User: What surface does this minibinder cover on its target, the putative response regulator Rcp1 from unclassified Deltaproteobacteria?

Target: MRFQNKRCVMPSTILMAEDDHDDRFLIRRAFDALEINAVLRFVGDGEELMNYLKGNSDGKDLEGFSSPPALLFLDLNMPKKDGREALLAIRSDPNLRDLPIVIWTTSNRAADKIFCKENGANTYVTKPNSFKKLVTEIRKILGEWLPQTN

Starting binder: MSLEEIKKIMLKGYDRARKLLKKGQILDGEASRIAEEKLKKALEVAENLIKLYEKAPEEYKKDPELKALAEDSRKAIAEAEKALKKREEERQ

Modelled complex:
Amino acid sequence: MRFQNKRCVMPSTILMAEDDHDDRFLIRRAFDALEINAVLRFVGDGEELMNYLKGNSDGKDLEGFSSPPALLFLDLNMPKKDGREALLAIRSDPNLRDLPIVIWTTSNRAADKIFCKENGANTYVTKPNSFKKLVTEIRKILGEWLPQTN
Amino acid sequence: MSLEEIKKIMLKGYDRARKLLKKGQILDGEASRIAEEKLKKALEVAENLIKLYEKAPEEYKKDPELKALAEDSRKAIAEAEKALKKREEERQ
Repeated sequence: MRFQNKRCVMPSTILMAEDDHDDRFLIRRAFDALEINAVLRFVGDGEELMNYLKGNSDGKDLEGFSSPPALLFLDLNMPKKDGREALLAIRSDPNLRDLPIVIWTTSNRAADKIFCKENGANTYVTKPNSFKKLVTEIRKILGEWLPQTN
Repeated sequence: MSLEEIKKIMLKGYDRARKLLKKGQILDGEASRIAEEKLKKALEVAENLIKLYEKAPEEYKKDPELKALAEDSRKAIAEAEKALKKREEERQ
């Protein structure tokens, strides 16, 4: 079945704003373990994130569909444009304000949770400290925010 | 150094400490020595944030945001110490 291949069966894109190589690796392993049928893309800083979201890819090979991914995982601790700043920028852009954003970060500070909730993050997840828990959290997030027939 | 500068330094240091803690907690078995190194570094980073807070002017220590950063840094210290103790017990 080399190509089933209608556009209506194309997998969703999940964007991860994550600069840390170890965390990218663990996320890829979790997606593999869950057999997620989605395209996982990474950006490594807030500037790259905003460039991606603002449509540097209008891909005819993607498209004619919209530029925004179906779901954004946003790390607060990124170089150049901090994830806290990126959240504000995304939510102030009328073209992006409906993008589901999951904060996926190491901070467990109450102040960060409140800030993100008040500024339109859909949920806040402190990165788990075990692979089993990481897989469980990813499954939960994708089930909630990426309602696809798998 | 202004209050806002101290807050920025502590927040950046806290984020670094959390990343080191996470790496030290999630690396198990096969990379135990590397995990322990990350936990010890996280502890050092968080302890230095407390030293910075303690040296700050007394009026700055009353600021609610700076106090919260100090409290969060103390929690990171406790978490690092707990993780290090657990690894030490596993070697027994």

Expert: It covers a largely polar patch of loops and neighbouring helices. The target presents an acidic cluster (Asp19, Asp20, Asp22, Asp23), a stretch from Thr106 to Arg109, another from Lys127 to Ser130, and Asn77 and Arg84. The binder's first helix makes most of the contacts, helped by its fourth. All structures and outcomes here are computed, not measured.

User: What consequence do D15K and Q25L have for binding?

Expert: Predicted binding becomes weaker, so the starting design remains the parent. Binder Asp15 forms a salt bridge with target Arg84, while binder Gln25 rests against target Asn129. Lysine could turn that attraction into repulsion, but the variant has no reliable placement, and either swap may be responsible.

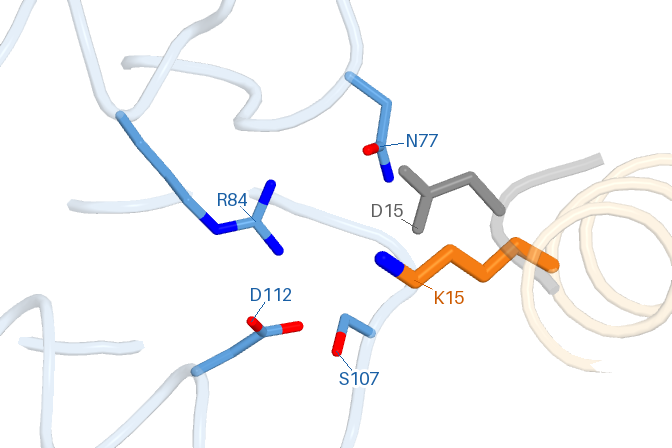
D15K near target Asn77, Arg84 and Asp112, with the old side chain gray, the new one orange and target residues blue. Throughout, dashed lines are the polar contacts of just the one model drawn; the text follows the consensus of the predictions, so the two can differ.

User: Would L11F with K19T disrupt binding?

Expert: Yes, modelled binding weakens. In the parent's first helix, Leu11 lies against target Arg84 and Lys19 pairs with target Asp19. Threonine is short and neutral, so it cannot replace that salt bridge, and phenylalanine adds bulk. How the variant would sit is uncertain.

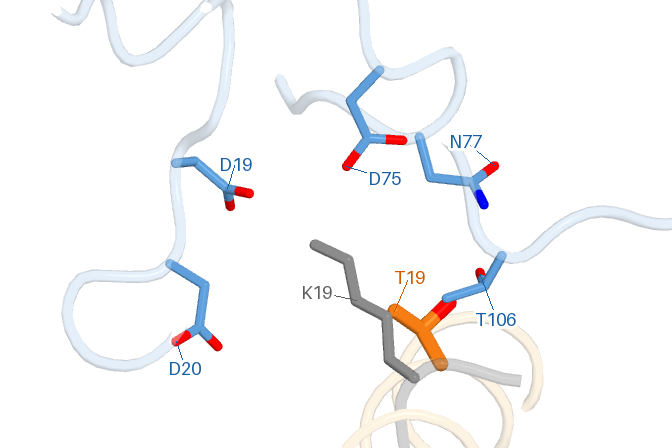
K19T beside target Asp19, Asp20 and Asp75.

User: What happens if we go with D28E and L52E?

Expert: Predicted binding improves, and this variant becomes the parent. Neither binder position, 28 in a loop or 52 in the second helix, touches the target consistently before or after, so the contacts don't explain the gain.

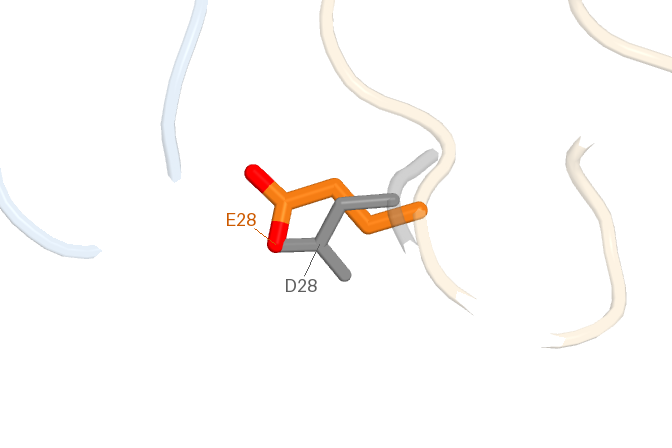
D28E, with no target residue close enough to draw.

User: Do K12R and Y14F make the binder stick better?

Expert: No, computed binding is much worse, with no dependable arrangement. Binder Lys12 only grazes target Met78, but binder Tyr14 lies against target Ser107 and Arg109 and hydrogen-bonds to Asn108. Phenylalanine keeps the ring without the hydroxyl, making the loss of that bond a plausible cause.

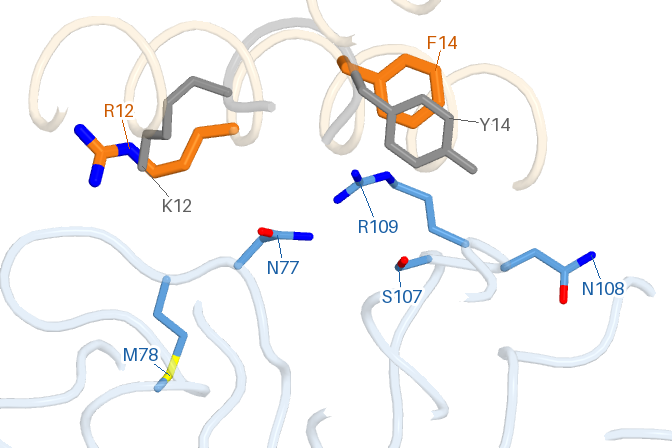
Y14F and K12R near target Met78, Ser107, Asn108 and Arg109.

User: Would you keep or drop the variant with L11D and L69E?

Expert: Drop it; predicted binding suffers badly. Binder Leu11 and Leu69, the latter in the fourth helix, lean on target Arg84 and Arg109 respectively. Acids might seem natural partners, yet no convincing complex emerges. Arginine also offers a hydrocarbon stem, which the leucines may cover better.

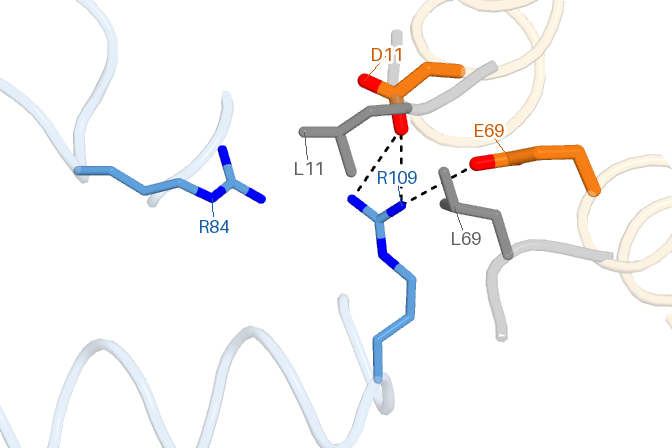
L11D and L69E with target Arg84 and Arg109.

User: With Y14F and D72L, does the binder become less sticky?

Expert: Yes, far less sticky in the prediction, and its position is unresolved. The binder again loses Tyr14's hydroxyl, now along with the charge that lets Asp72 pair with target Arg109. Both swaps remove polar groups from one area, and their effects can't be separated.

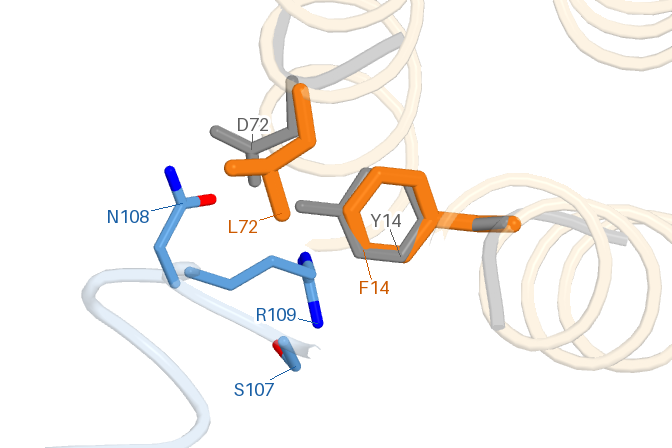
Y14F and D72L, laid onto the parent's pose, near target Ser107, Asn108 and Arg109.

User: What do R18K and E65R do to binding?

Expert: It is predicted to become much weaker, with no trustworthy pose. Binder Arg18 lies against target Thr106 and hydrogen-bonds to its backbone; lysine keeps the charge but may lack the reach and geometry. Binder Glu65 only brushes target Arg109, though an arginine there could repel it.

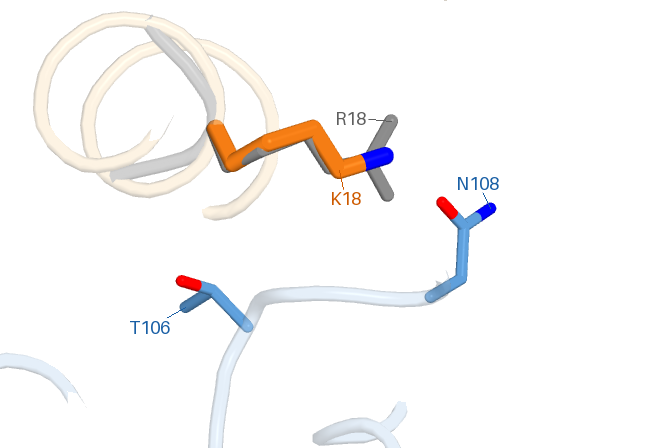
R18K, laid onto the parent's pose, beside target Thr106 and Asn108.

User: Would K7L with K22Y disrupt binding?

Expert: No, modelled binding is greatly enhanced, making this the new parent. Binder Lys22 has a salt bridge to target Asp23 but also sits near the positive charge of target Lys127. Tyr22 gives up the bridge and escapes that repulsion while still contacting target Thr106 and Lys127. A neutral ring plausibly suits this spot better. Binder position 7 has no lasting target contact either way, but its swap may contribute.

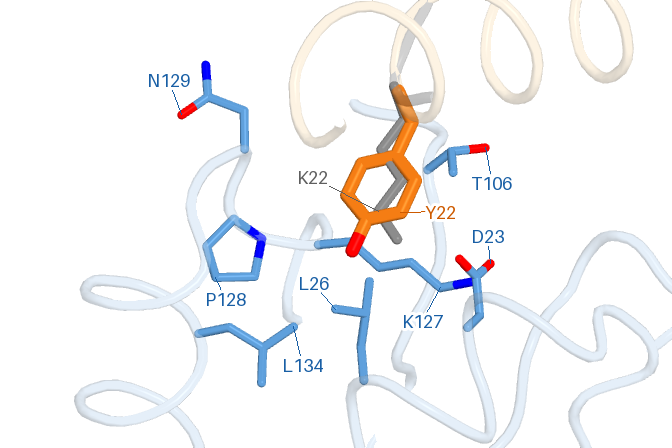
K22Y among target Asp23, Thr106 and Lys127.

User: What happens with L11F and D15Q?

Expert: Predicted binding gets much weaker. Binder Phe11 still meets target Arg84, as leucine does. Binder Gln15 still touches and hydrogen-bonds to target Asn77, but loses the salt bridge to Arg84. That bridge may outweigh the parent's drawback of placing an acid near target Asp82 and Asp112, although the phenylalanine could also hurt.

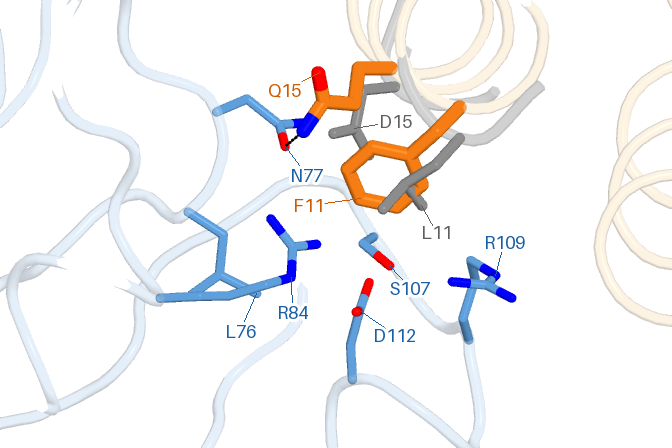
D15Q and L11F near target Asn77, Arg84 and Asp112.

User: Do D15S and R18N make it stick better?

Expert: No, computed binding is far worse and the fit is uncertain. Serine cannot reproduce binder Asp15's salt bridge to target Arg84, and asparagine is probably too short to reach the backbone of target Thr106 as binder Arg18 does.

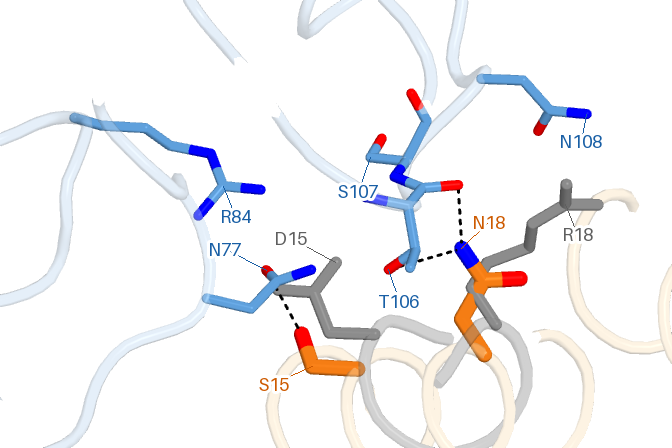
R18N and D15S near target Asn77, Arg84 and Thr106.

User: Keep or drop Q25N with D72Q?

Expert: Drop it; expected binding falls sharply. Binder Asn25 still contacts target Asn129, and binder Gln72 still contacts target Arg109, but without a salt bridge. Elsewhere, binder Tyr22 gains contact with target Asp23, while binder Arg18 loses its bond to target Thr106. The two lost polar links may explain the decline.

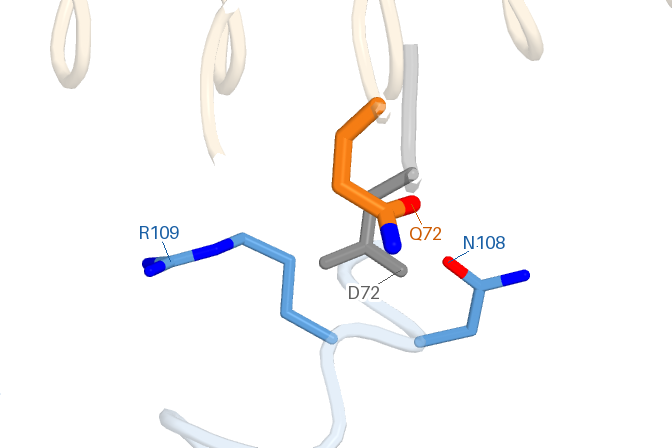
D72Q beside target Asn108 and Arg109.

User: Do A68W and D72Y leave the binder less sticky?

Expert: Yes, much less by prediction, and no clear binding mode appears. Binder Ala68 only skims target Arg109, while binder Asp72 pairs with it. Two large rings may crowd that loop, and the negative charge is gone again.

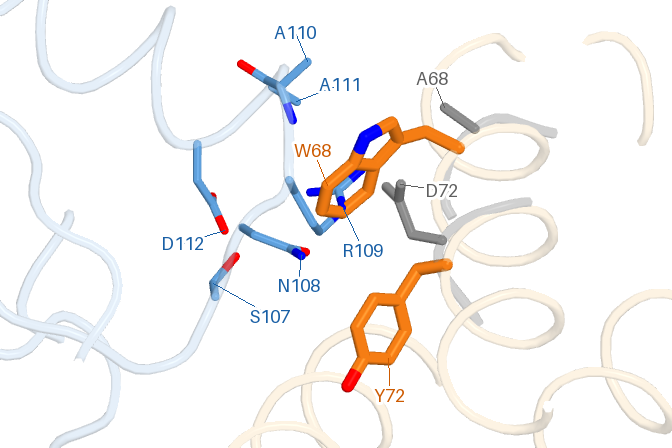
A68W and D72Y, laid onto the parent's pose, beside target Ser107 through Asp112.

User: What consequence do E4K and I6L have?

Expert: Predicted binding becomes stronger, and both swaps carry forward into the parent. They sit early in the first helix, without regular target contact before or after. Further along, binder Tyr14 gains a hydrogen bond to target Asn108's backbone, and binder Lys23 settles against target Asp20 and Asp22. The effect seems indirect, perhaps a subtle shift of the helix.

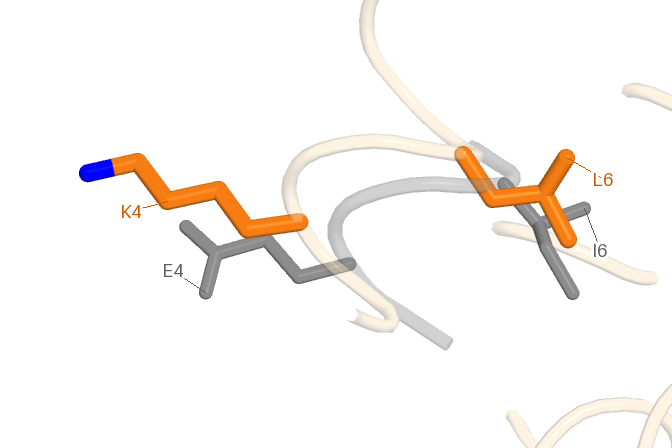
E4K and I6L, with no target residue near enough to show.

User: Would D15E with L69V disrupt binding?

Expert: No, modelled binding looks about the same, so the parent stays. Binder Glu15 keeps the salt bridge to target Arg84 and contact with Asn77, though not the backbone hydrogen bond. The smaller Val69 hardly reaches target Arg109, and binder Leu11 shifts there from Arg84. Binder Lys19 trades target Asp19 for Asp20. Retaining the charge at position 15 may be why this is tolerated.

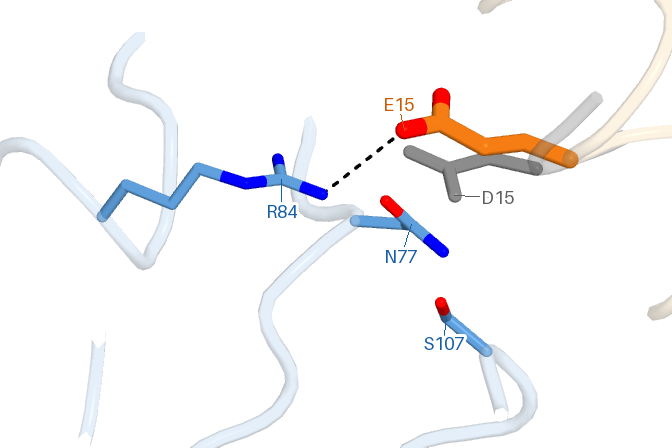
D15E with target Asn77, Arg84 and Ser107.

User: What happens if we go with Q25H and L27V?

Expert: Predicted binding gets far weaker, with no credible placement. In the parent, Gln25 meets target Asn129, and Leu27, in the following loop, meets target Asp22. A rigid ring and a shorter, branched side chain may fit this edge poorly.

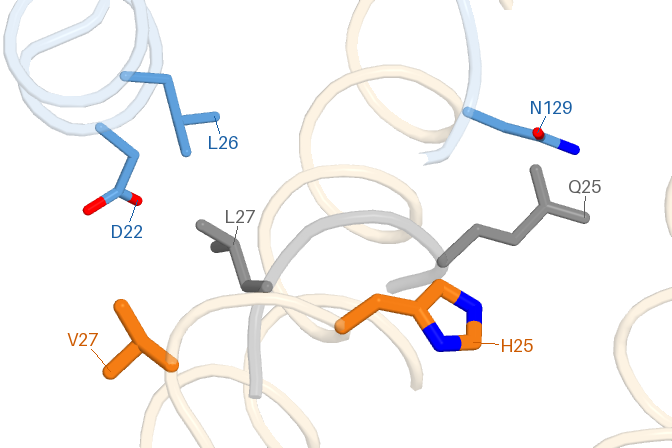
L27V and Q25H, laid onto the parent's pose, near target Asp22, Leu26 and Asn129.

User: Do Y14Q and K19M make it stick better?

Expert: No, computed binding is much worse. Binder Gln14 loses tyrosine's hydrogen bonds to target Asn108 and scarcely touches Arg109. Binder Lys19 bridges to target Glu18, Asp19, Asp23 and Asp75, whereas neutral methionine just grazes Asn77 and Thr106. Binder Arg18 and Leu69 also lose their respective links to target Thr106's backbone and Arg109, suggesting a wider loosening.

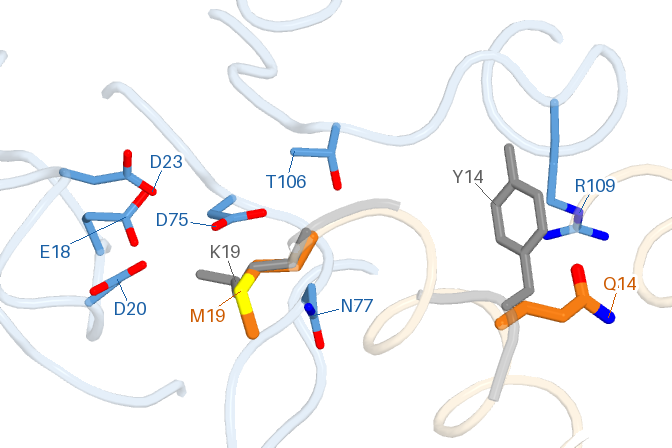
K19M and Y14Q near target Glu18, Asp23, Asp75 and Arg109.

User: Which design comes out best?

Expert: The one carrying E4K, I6L, K7L, K22Y, D28E and L52E. It is predicted to bind far better than the start, with a confidently modelled interface.

Final binder: MSLKELLKIMLKGYDRARKLLYKGQILEGEASRIAEEKLKKALEVAENLIKEYEKAPEEYKKDPELKALAEDSRKAIAEAEKALKKREEERQ

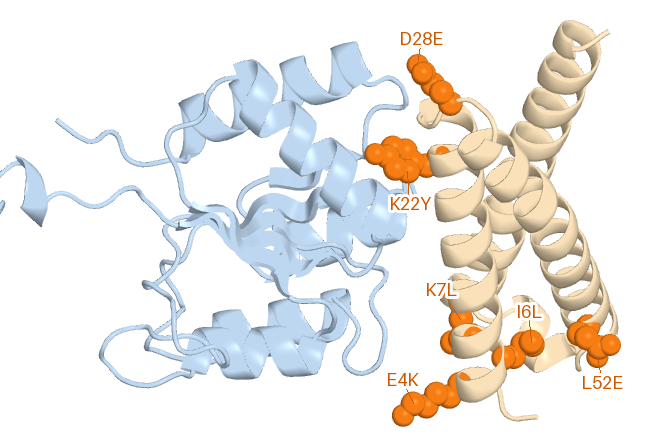
The final complex, with the target pale blue, the binder pale orange and side chains that differ from the start as orange spheres.

User: What does this target want from a binder?

Expert: The predictions favor lysines at binder positions 19 and 23 facing the target's acidic cluster, and acids at 15 and 72 facing its Arg84 and Arg109. They favor binder Tyr14 and Arg18 for hydrogen bonds to target Asn108 and Thr106, and tyrosine at 22 against target Thr106 and Lys127. Binder Leu11, Gln25, Ile26, Leu27 and Leu69 supply the surrounding packing.

They argue against neutralizing binder positions 15, 19 or 72, removing Tyr14's hydroxyl, shortening Arg18, or putting acids or bulky rings in place of the small and nonpolar residues beside the target's arginines. Because the swaps come in pairs, each single-position preference remains an inference.